Student: The target is a DUF2845 domain-containing protein from Pseudomonadaceae: MPTASTNRALAFAGTLMLVSLPAHALRCGTDIVDEDDLMFEVEQACGPPLSRQVIGYVDSLVYGDRIRVMNIEEWIYKINRNHYSLEFEGNRLQRITRIR

The starting minibinder is: MSEEERERRRRIMRRVAEQIAKRLRELAENNESVRDVYAEVKETPDGKFVMKFRFEDIETDEPFELEFTLLPEGAEEEEEQ

A model of the two together, with the target as the first chain:
């Protein structure tokens, strides 16, 4: 039987997907993408990525039950001479990292 | 998958785990009914990240705990299955 503490744990776990973090911006020609842009918005602005992969999963454990909270997905773009890793938590862009 | 790609993904996963911990502590900090007790992020030997949190209900002093597991895609499952 769930308790008040269980309900709070579930509420906190569920809220995790709604909170955004500061992120870098990426310029794709005249468009700019940044934190909280959705995957489809990024693709509209920057075109299709060179690579897209689900690279991990976040599961929550509440009273021993495992609940999939969100996927972690990475997109790779080449813009000019640089490659960029775009990290999505769920469907929202959370971080942009320049890689070689 | 190359070793460079594996290391990049591991760095991403660790940063995600740390960001999740930061987000949850901020949620508790902004919640008048909850006291933040601790947050912990660990990488297990099999490449998972385990994030543990303990909060307390301010009215009752009862703790409640959350645990999240960040599982990298393609990581081999541990024996616990």
């Amino acid at each position: 039987m769930p308790t008040a503490s269980t309900n709070r744990a579930l509420a906190f776990a569920g809220t995790l997907m709604l909170v955004s973090l500061p992120a870098h911006a990426l310029r794709c020609g005249t468009d700019i993408v940044d934190e909280d842009d959705l995957m489809f918005e990024v693709e509209q602005a920057c075109g299709p990525p060179l690579s897209r992969q689900v690279i991990g999963y976040v599961d929550s454990l509440v009273y021993g039950d495992r609940i999939r909270v969100m996927n972690i997905e990475e997109w790779i773009y080449k813009i000019n001479r640089n490659h960029y890793s775009l990290e999505f938590e769920g469907n929202r862009l959370q971080r942009i990292t320049r890689i070689r | 998958m190359s070793e460079e790609e594996r290391e990049r993904r591991r760095r991403i996963m660790r940063r995600v785990a740390e960001q999740i911990a930061k987000r949850l502590r901020e949620l508790a900090e902004n919640n008048e009914s909850v006291r933040d007790v601790y947050a912990e992020v660990k990488e297990t030997p099999d490449g998972k990240f385990v994030m543990k949190f303990r909060f307390e209900d301010i009215e009752t002093d009862e703790p409640f705990e959350l645990e999240f597991t960040l599982l990298p895609e393609g990581a081999e499952e541990e024996e616990e299955q």

Where do they meet?

Tutor: The binder's third strand and following loop pair backbone to backbone with target Ile55, Tyr57, Asp59 and Leu61. Its first helix covers hydrophobic target residues, including Ile55 and Ile72, and forms salt bridges with target Glu74, Glu87 and Glu89. All structures and changes in binding here are predictions, not measurements.

Student: What do Arg8→Ile and Ile20→Glu do in that helix?

Tutor: Computed binding goes down sharply. In the template, the best design so far, Arg8 pairs with target Glu74, and Ile20 rests against target Leu16 and Val58. The variant cannot be placed reliably, so blaming a lost salt bridge or a buried charge is conjecture.

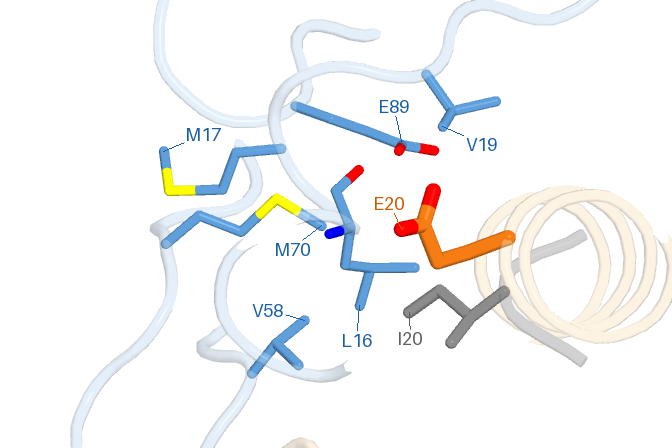
Ile20→Glu is overlaid on the template pose near target Leu16 and Val58, with the old side chain gray, the new orange and target residues blue. Here and below, any dashes link polar atoms that lie close in one sampled model; the description keeps to bonds found in a majority of the models.

Student: And Ile20→Lys with Arg23→Glu?

Tutor: Computed binding goes down. Lys20 trades hydrophobic contacts for a salt bridge with target Glu89 and a hydrogen bond to target Val19's backbone. Binder position 23 loses its own bridge to Glu89 and its hydrogen bond to target Gln94. The gains apparently fail to cover the losses.

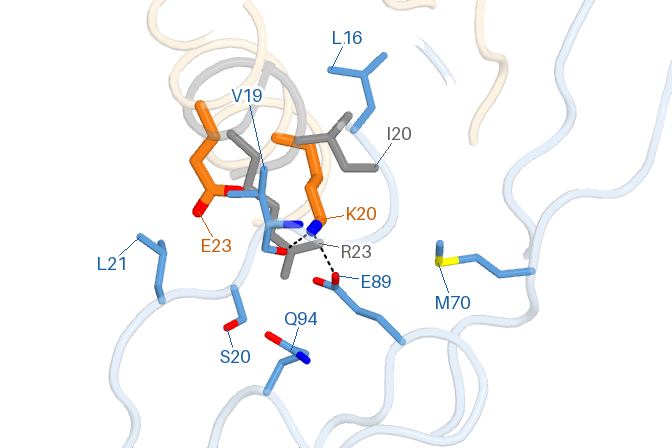
Ile20→Lys and Arg23→Glu appear with target Val19, Glu89 and Gln94.

Student: What about Glu62→Lys and Thr69→Val in the third strand?

Tutor: Computed binding goes up, and this variant becomes the template. Val69 keeps the backbone bond to target Asp59 and adds packing against target Leu61, which plausibly suits a methyl better than threonine's hydroxyl. Lys62 has no lasting contact, where glutamate grazed target Ser5. The pose also shifts, bringing binder Leu70 onto target Val58 as binder Ile20 leaves it. Neither mutation earns sole credit.

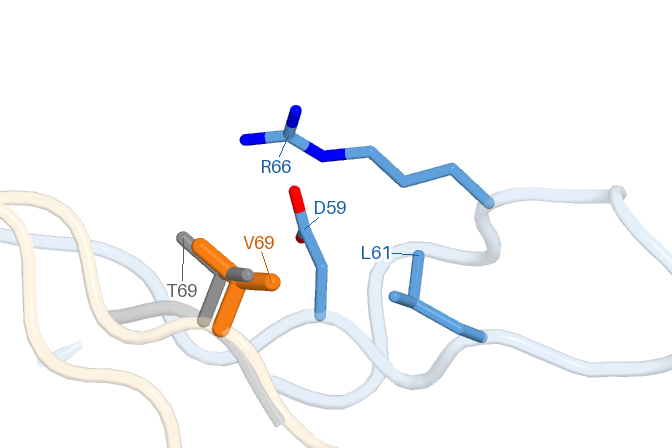
Thr69→Val is shown with target Asp59, Leu61 and Arg66.

Student: How do Leu71→Ser and Glu73→Ala fare?

Tutor: Computed binding holds about level, so the template stays. Ser71 exchanges packing on target Tyr57 and Arg66 for a hydrogen bond to that arginine. In the loop, Ala73 loses a hydrogen bond to target Tyr57 but keeps its packing. Both backbone bonds survive, perhaps cushioning the change.

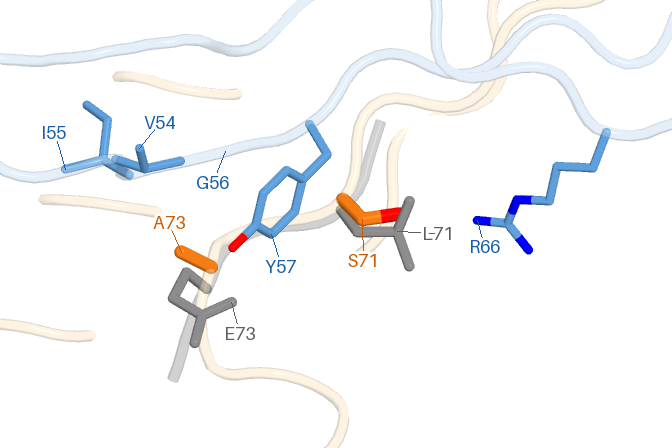
Leu71→Ser and Glu73→Ala appear with target Ile55, Tyr57 and Arg66.

Student: And Glu5→Asp with Leu70→Arg?

Tutor: Computed binding drops steeply. Asp5, in the helix, pairs with target Arg100, where glutamate sat near the like charge of target Glu74. Arg70 abandons target Val58 for target Glu87, close to the positive target Arg95. These salt bridges come with a different pose, apparently a poorer one.

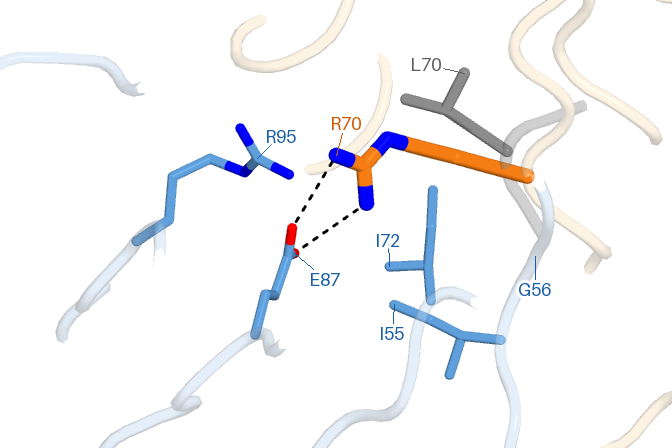
Leu70→Arg is shown with target Ile72, Glu87 and Arg95.

Student: What happens with Pro72→Trp and Glu73→Ser?

Tutor: They send computed binding down. Despite its bulk, Trp72 only brushes target Ile55 and Gly56, as proline did. Ser73 retains the backbone bond but loses packing on target Ile55 and Tyr57, plus the hydrogen bond to the latter. Either mutation could be responsible.

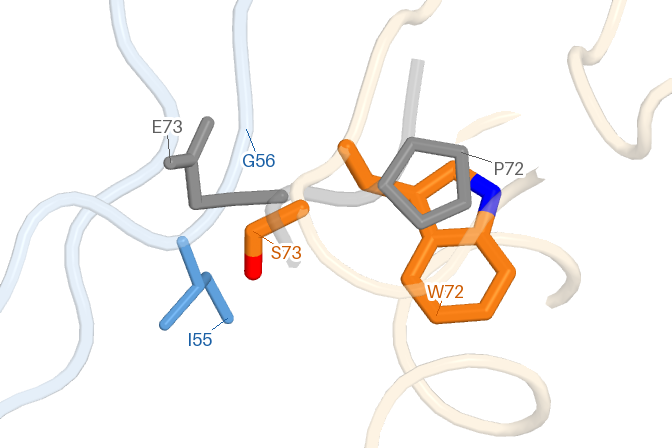
Pro72→Trp and Glu73→Ser appear with target Ile55 and Gly56.

Student: And Pro72→His alone?

Tutor: Computed binding goes far down. Histidine makes no stable contact, and the pose changes. Proline's faint contacts hardly explain this; its ring may hold the strand's end in a shape suited to pairing.

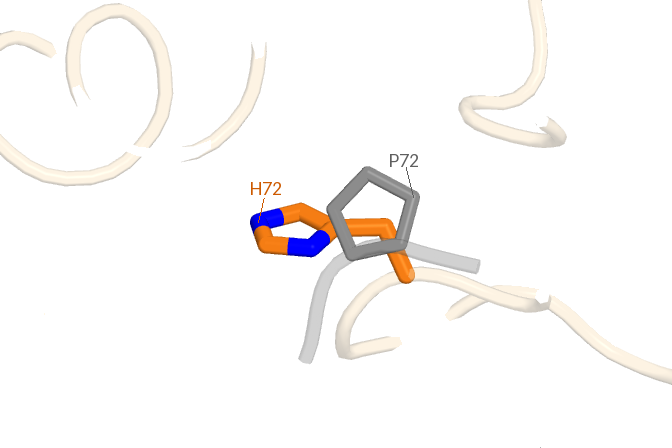
Pro72→His is shown with no target residue close enough to draw.

Student: What does Leu70→Ile do?

Tutor: It leaves computed binding essentially unchanged, and leucine stays. Both side chains rest on target Val58, as their similar size and hydrophobicity would suggest.

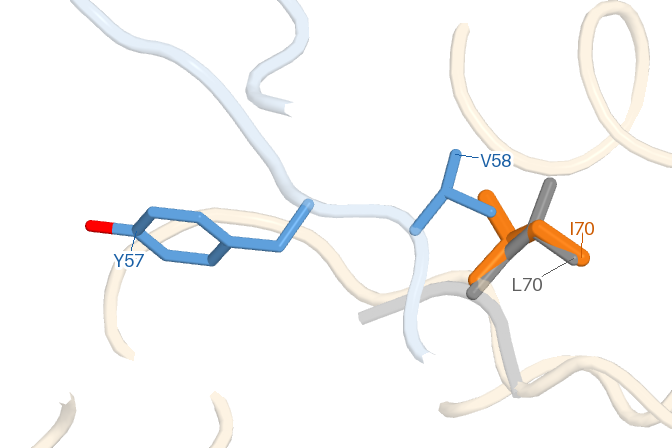
Leu70→Ile appears with target Tyr57 and Val58.

Student: What about Arg9→Ile and Met13→Ser in the helix?

Tutor: There is a large fall in computed binding. Ile9 loses arginine's hydrogen bond to target Gln53 and scarcely reaches target Ile55. Serine, short and polar, loses methionine's packing on target Gly56 and Ile72. Binder Val16 and Arg23 also lose contacts, suggesting a less well seated helix.

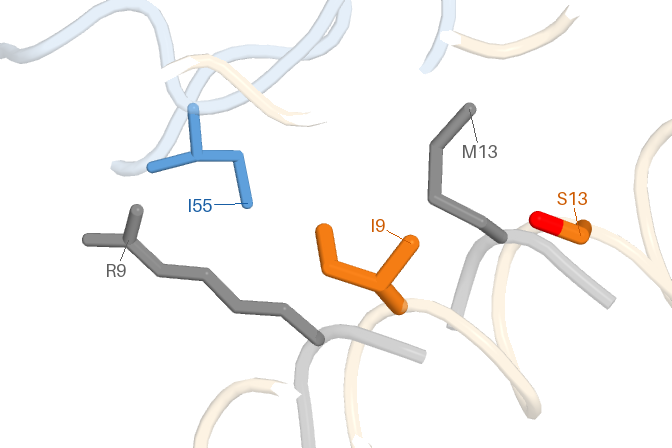
Arg9→Ile and Met13→Ser are shown with target Ile55.

Student: And Phe68→Asp with Glu73→Asp?

Tutor: Computed binding goes down heavily. In the template, Phe68 lies against target Val58, Asp59 and Ser60, and Glu73 against target Ile55 and Tyr57. Replacing a ring with a negative charge beside Asp59 may be costly, but the variant's pose is too uncertain to tell.

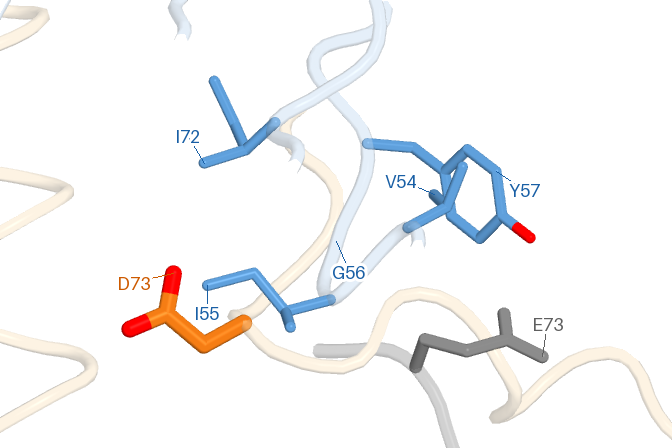
Glu73→Asp is overlaid on the template pose near target Ile55 and Tyr57.

Student: What about Val37→Pro and Gly74→Ala, both in loops?

Tutor: Together they take computed binding far down. Position 37 has no persistent contact before or after, and Ala74 gains only a glancing one with target Gln53, so contacts explain little. Both mutations restrict the backbone, which might account for the altered pose.

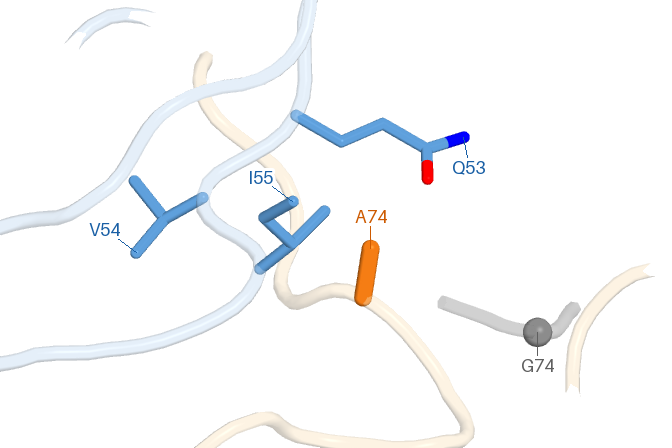
Gly74→Ala appears with target Gln53, Val54 and Ile55.

Student: How do Pro63→Val and Leu71→Tyr fare in the third strand?

Tutor: Computed binding goes up, and both enter the template. Tyr71 keeps leucine's contacts, adds packing on target Asp59, and hydrogen-bonds to target Asp59, Arg66 and Arg68. A hydroxyl-tipped ring seems suited to this charged patch. Position 63 stays out of regular contact, though it could contribute indirectly.

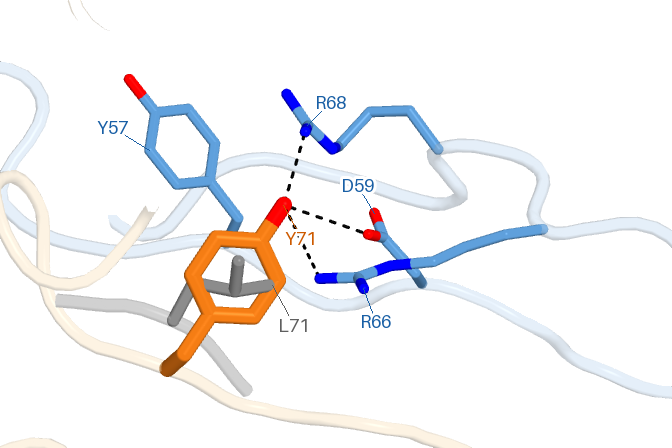
Leu71→Tyr is shown with target Tyr57, Asp59, Arg66 and Arg68.

Student: And Glu73→Ala by itself?

Tutor: Computed binding goes up, making this the template. Alanine gives up the hydrogen bond to target Tyr57 but keeps the backbone bond to target Ile55 and packs on both. Perhaps shielding glutamate's charge from water costs more than its bond repays. Serine at binder position 71 may have masked this benefit earlier.

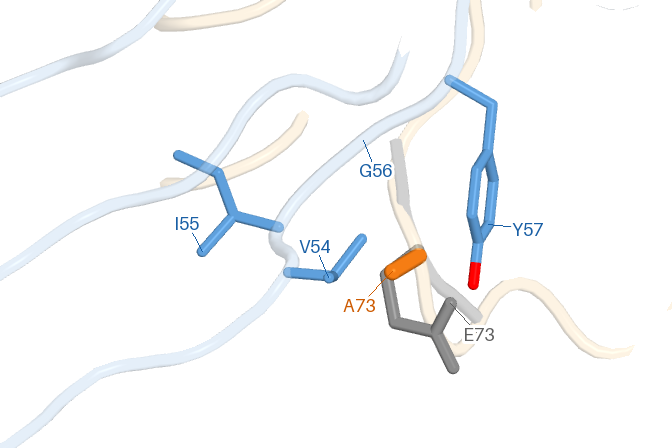
Glu73→Ala appears with target Ile55 and Tyr57.

Student: What happens with Arg15→Tyr and Pro72→Phe?

Tutor: Computed binding plunges. In the helix, Tyr15 still lies against target Arg95 but loses the salt bridge to target Glu87. Phe72, like proline, only skims the target. Either could matter, though all three variants replacing this proline fare worse.

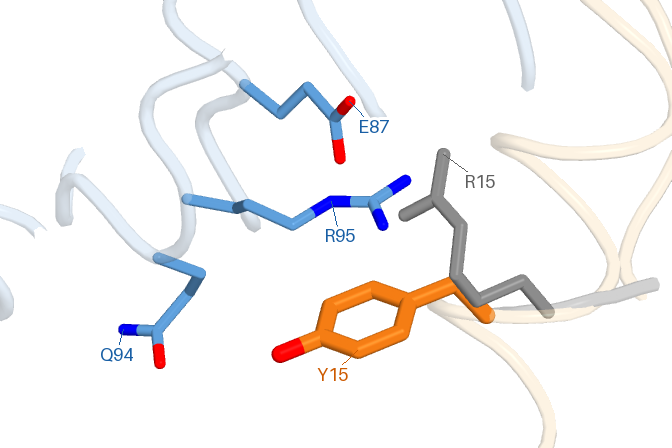
Arg15→Tyr is shown with target Glu87, Gln94 and Arg95.

Student: And Gln19→Arg with Val69→Leu?

Tutor: Computed binding hardly moves, so neither is kept. Arg19 bridges from the helix to target Glu89, where glutamine grazed target Arg95, and Leu69 reproduces valine's contacts. The bridge may add little because binder Arg23 already pairs with that glutamate.

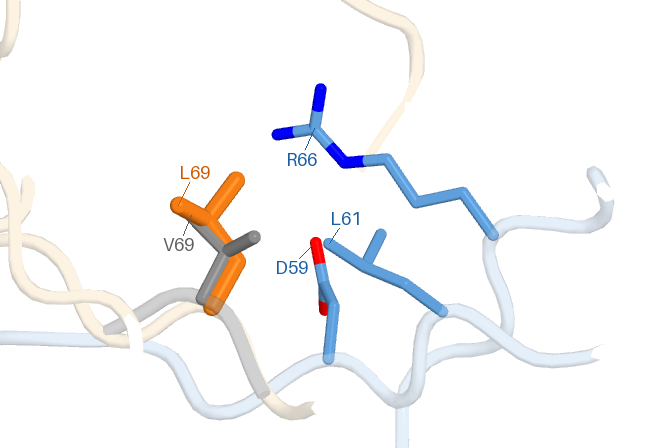
Val69→Leu appears with target Asp59, Leu61 and Arg66.

Student: What about Arg8→Lys?

Tutor: Computed binding is about the same, and the template keeps arginine. Lysine preserves the salt bridge to target Glu74, suggesting either positive side chain serves.

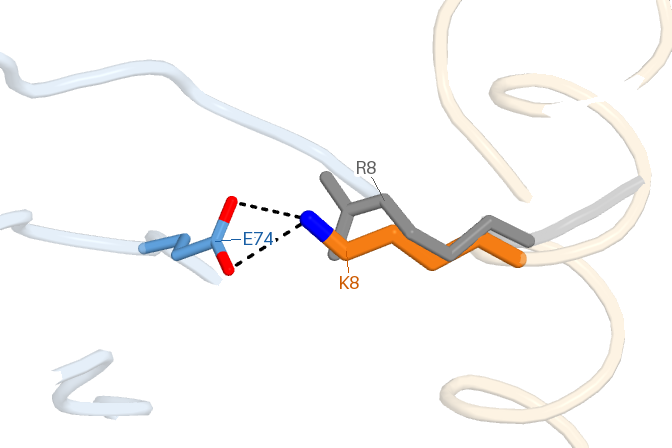
Arg8→Lys is shown with target Glu74.

Student: Which design is best overall?

Tutor: The one carrying Glu62→Lys, Pro63→Val, Thr69→Val, Leu71→Tyr and Glu73→Ala, with a confidently predicted interface and computed binding far above the start: MSEEERERRRRIMRRVAEQIAKRLRELAENNESVRDVYAEVKETPDGKFVMKFRFEDIETDKVFELEFVLYPAGAEEEEEQ

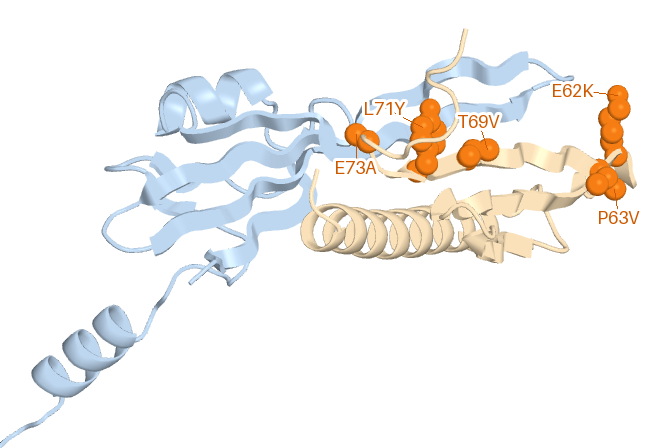
The final complex shows the target in pale blue, the binder in pale orange and the mutated side chains as orange spheres.

Student: So what does this target want from a binder?

Tutor: The predictions favor backbone pairing through binder positions 67, 69, 71 and 73, with hydrophobic side chains at 68 to 70, tyrosine at 71, proline at 72 and alanine at 73. On the helix, they favor hydrophobic residues at 12, 13 and 16 over target Ile55 and Ile72, arginine at 9, and positive charges at 8, 15 and 23 facing target Glu74, Glu87 and Glu89. They disfavor aromatic replacements for binder Pro72 and, judging only from paired mutations, charges at 20, 68 or 70, a small polar residue at 13, and stiffer loops at 37 and 74.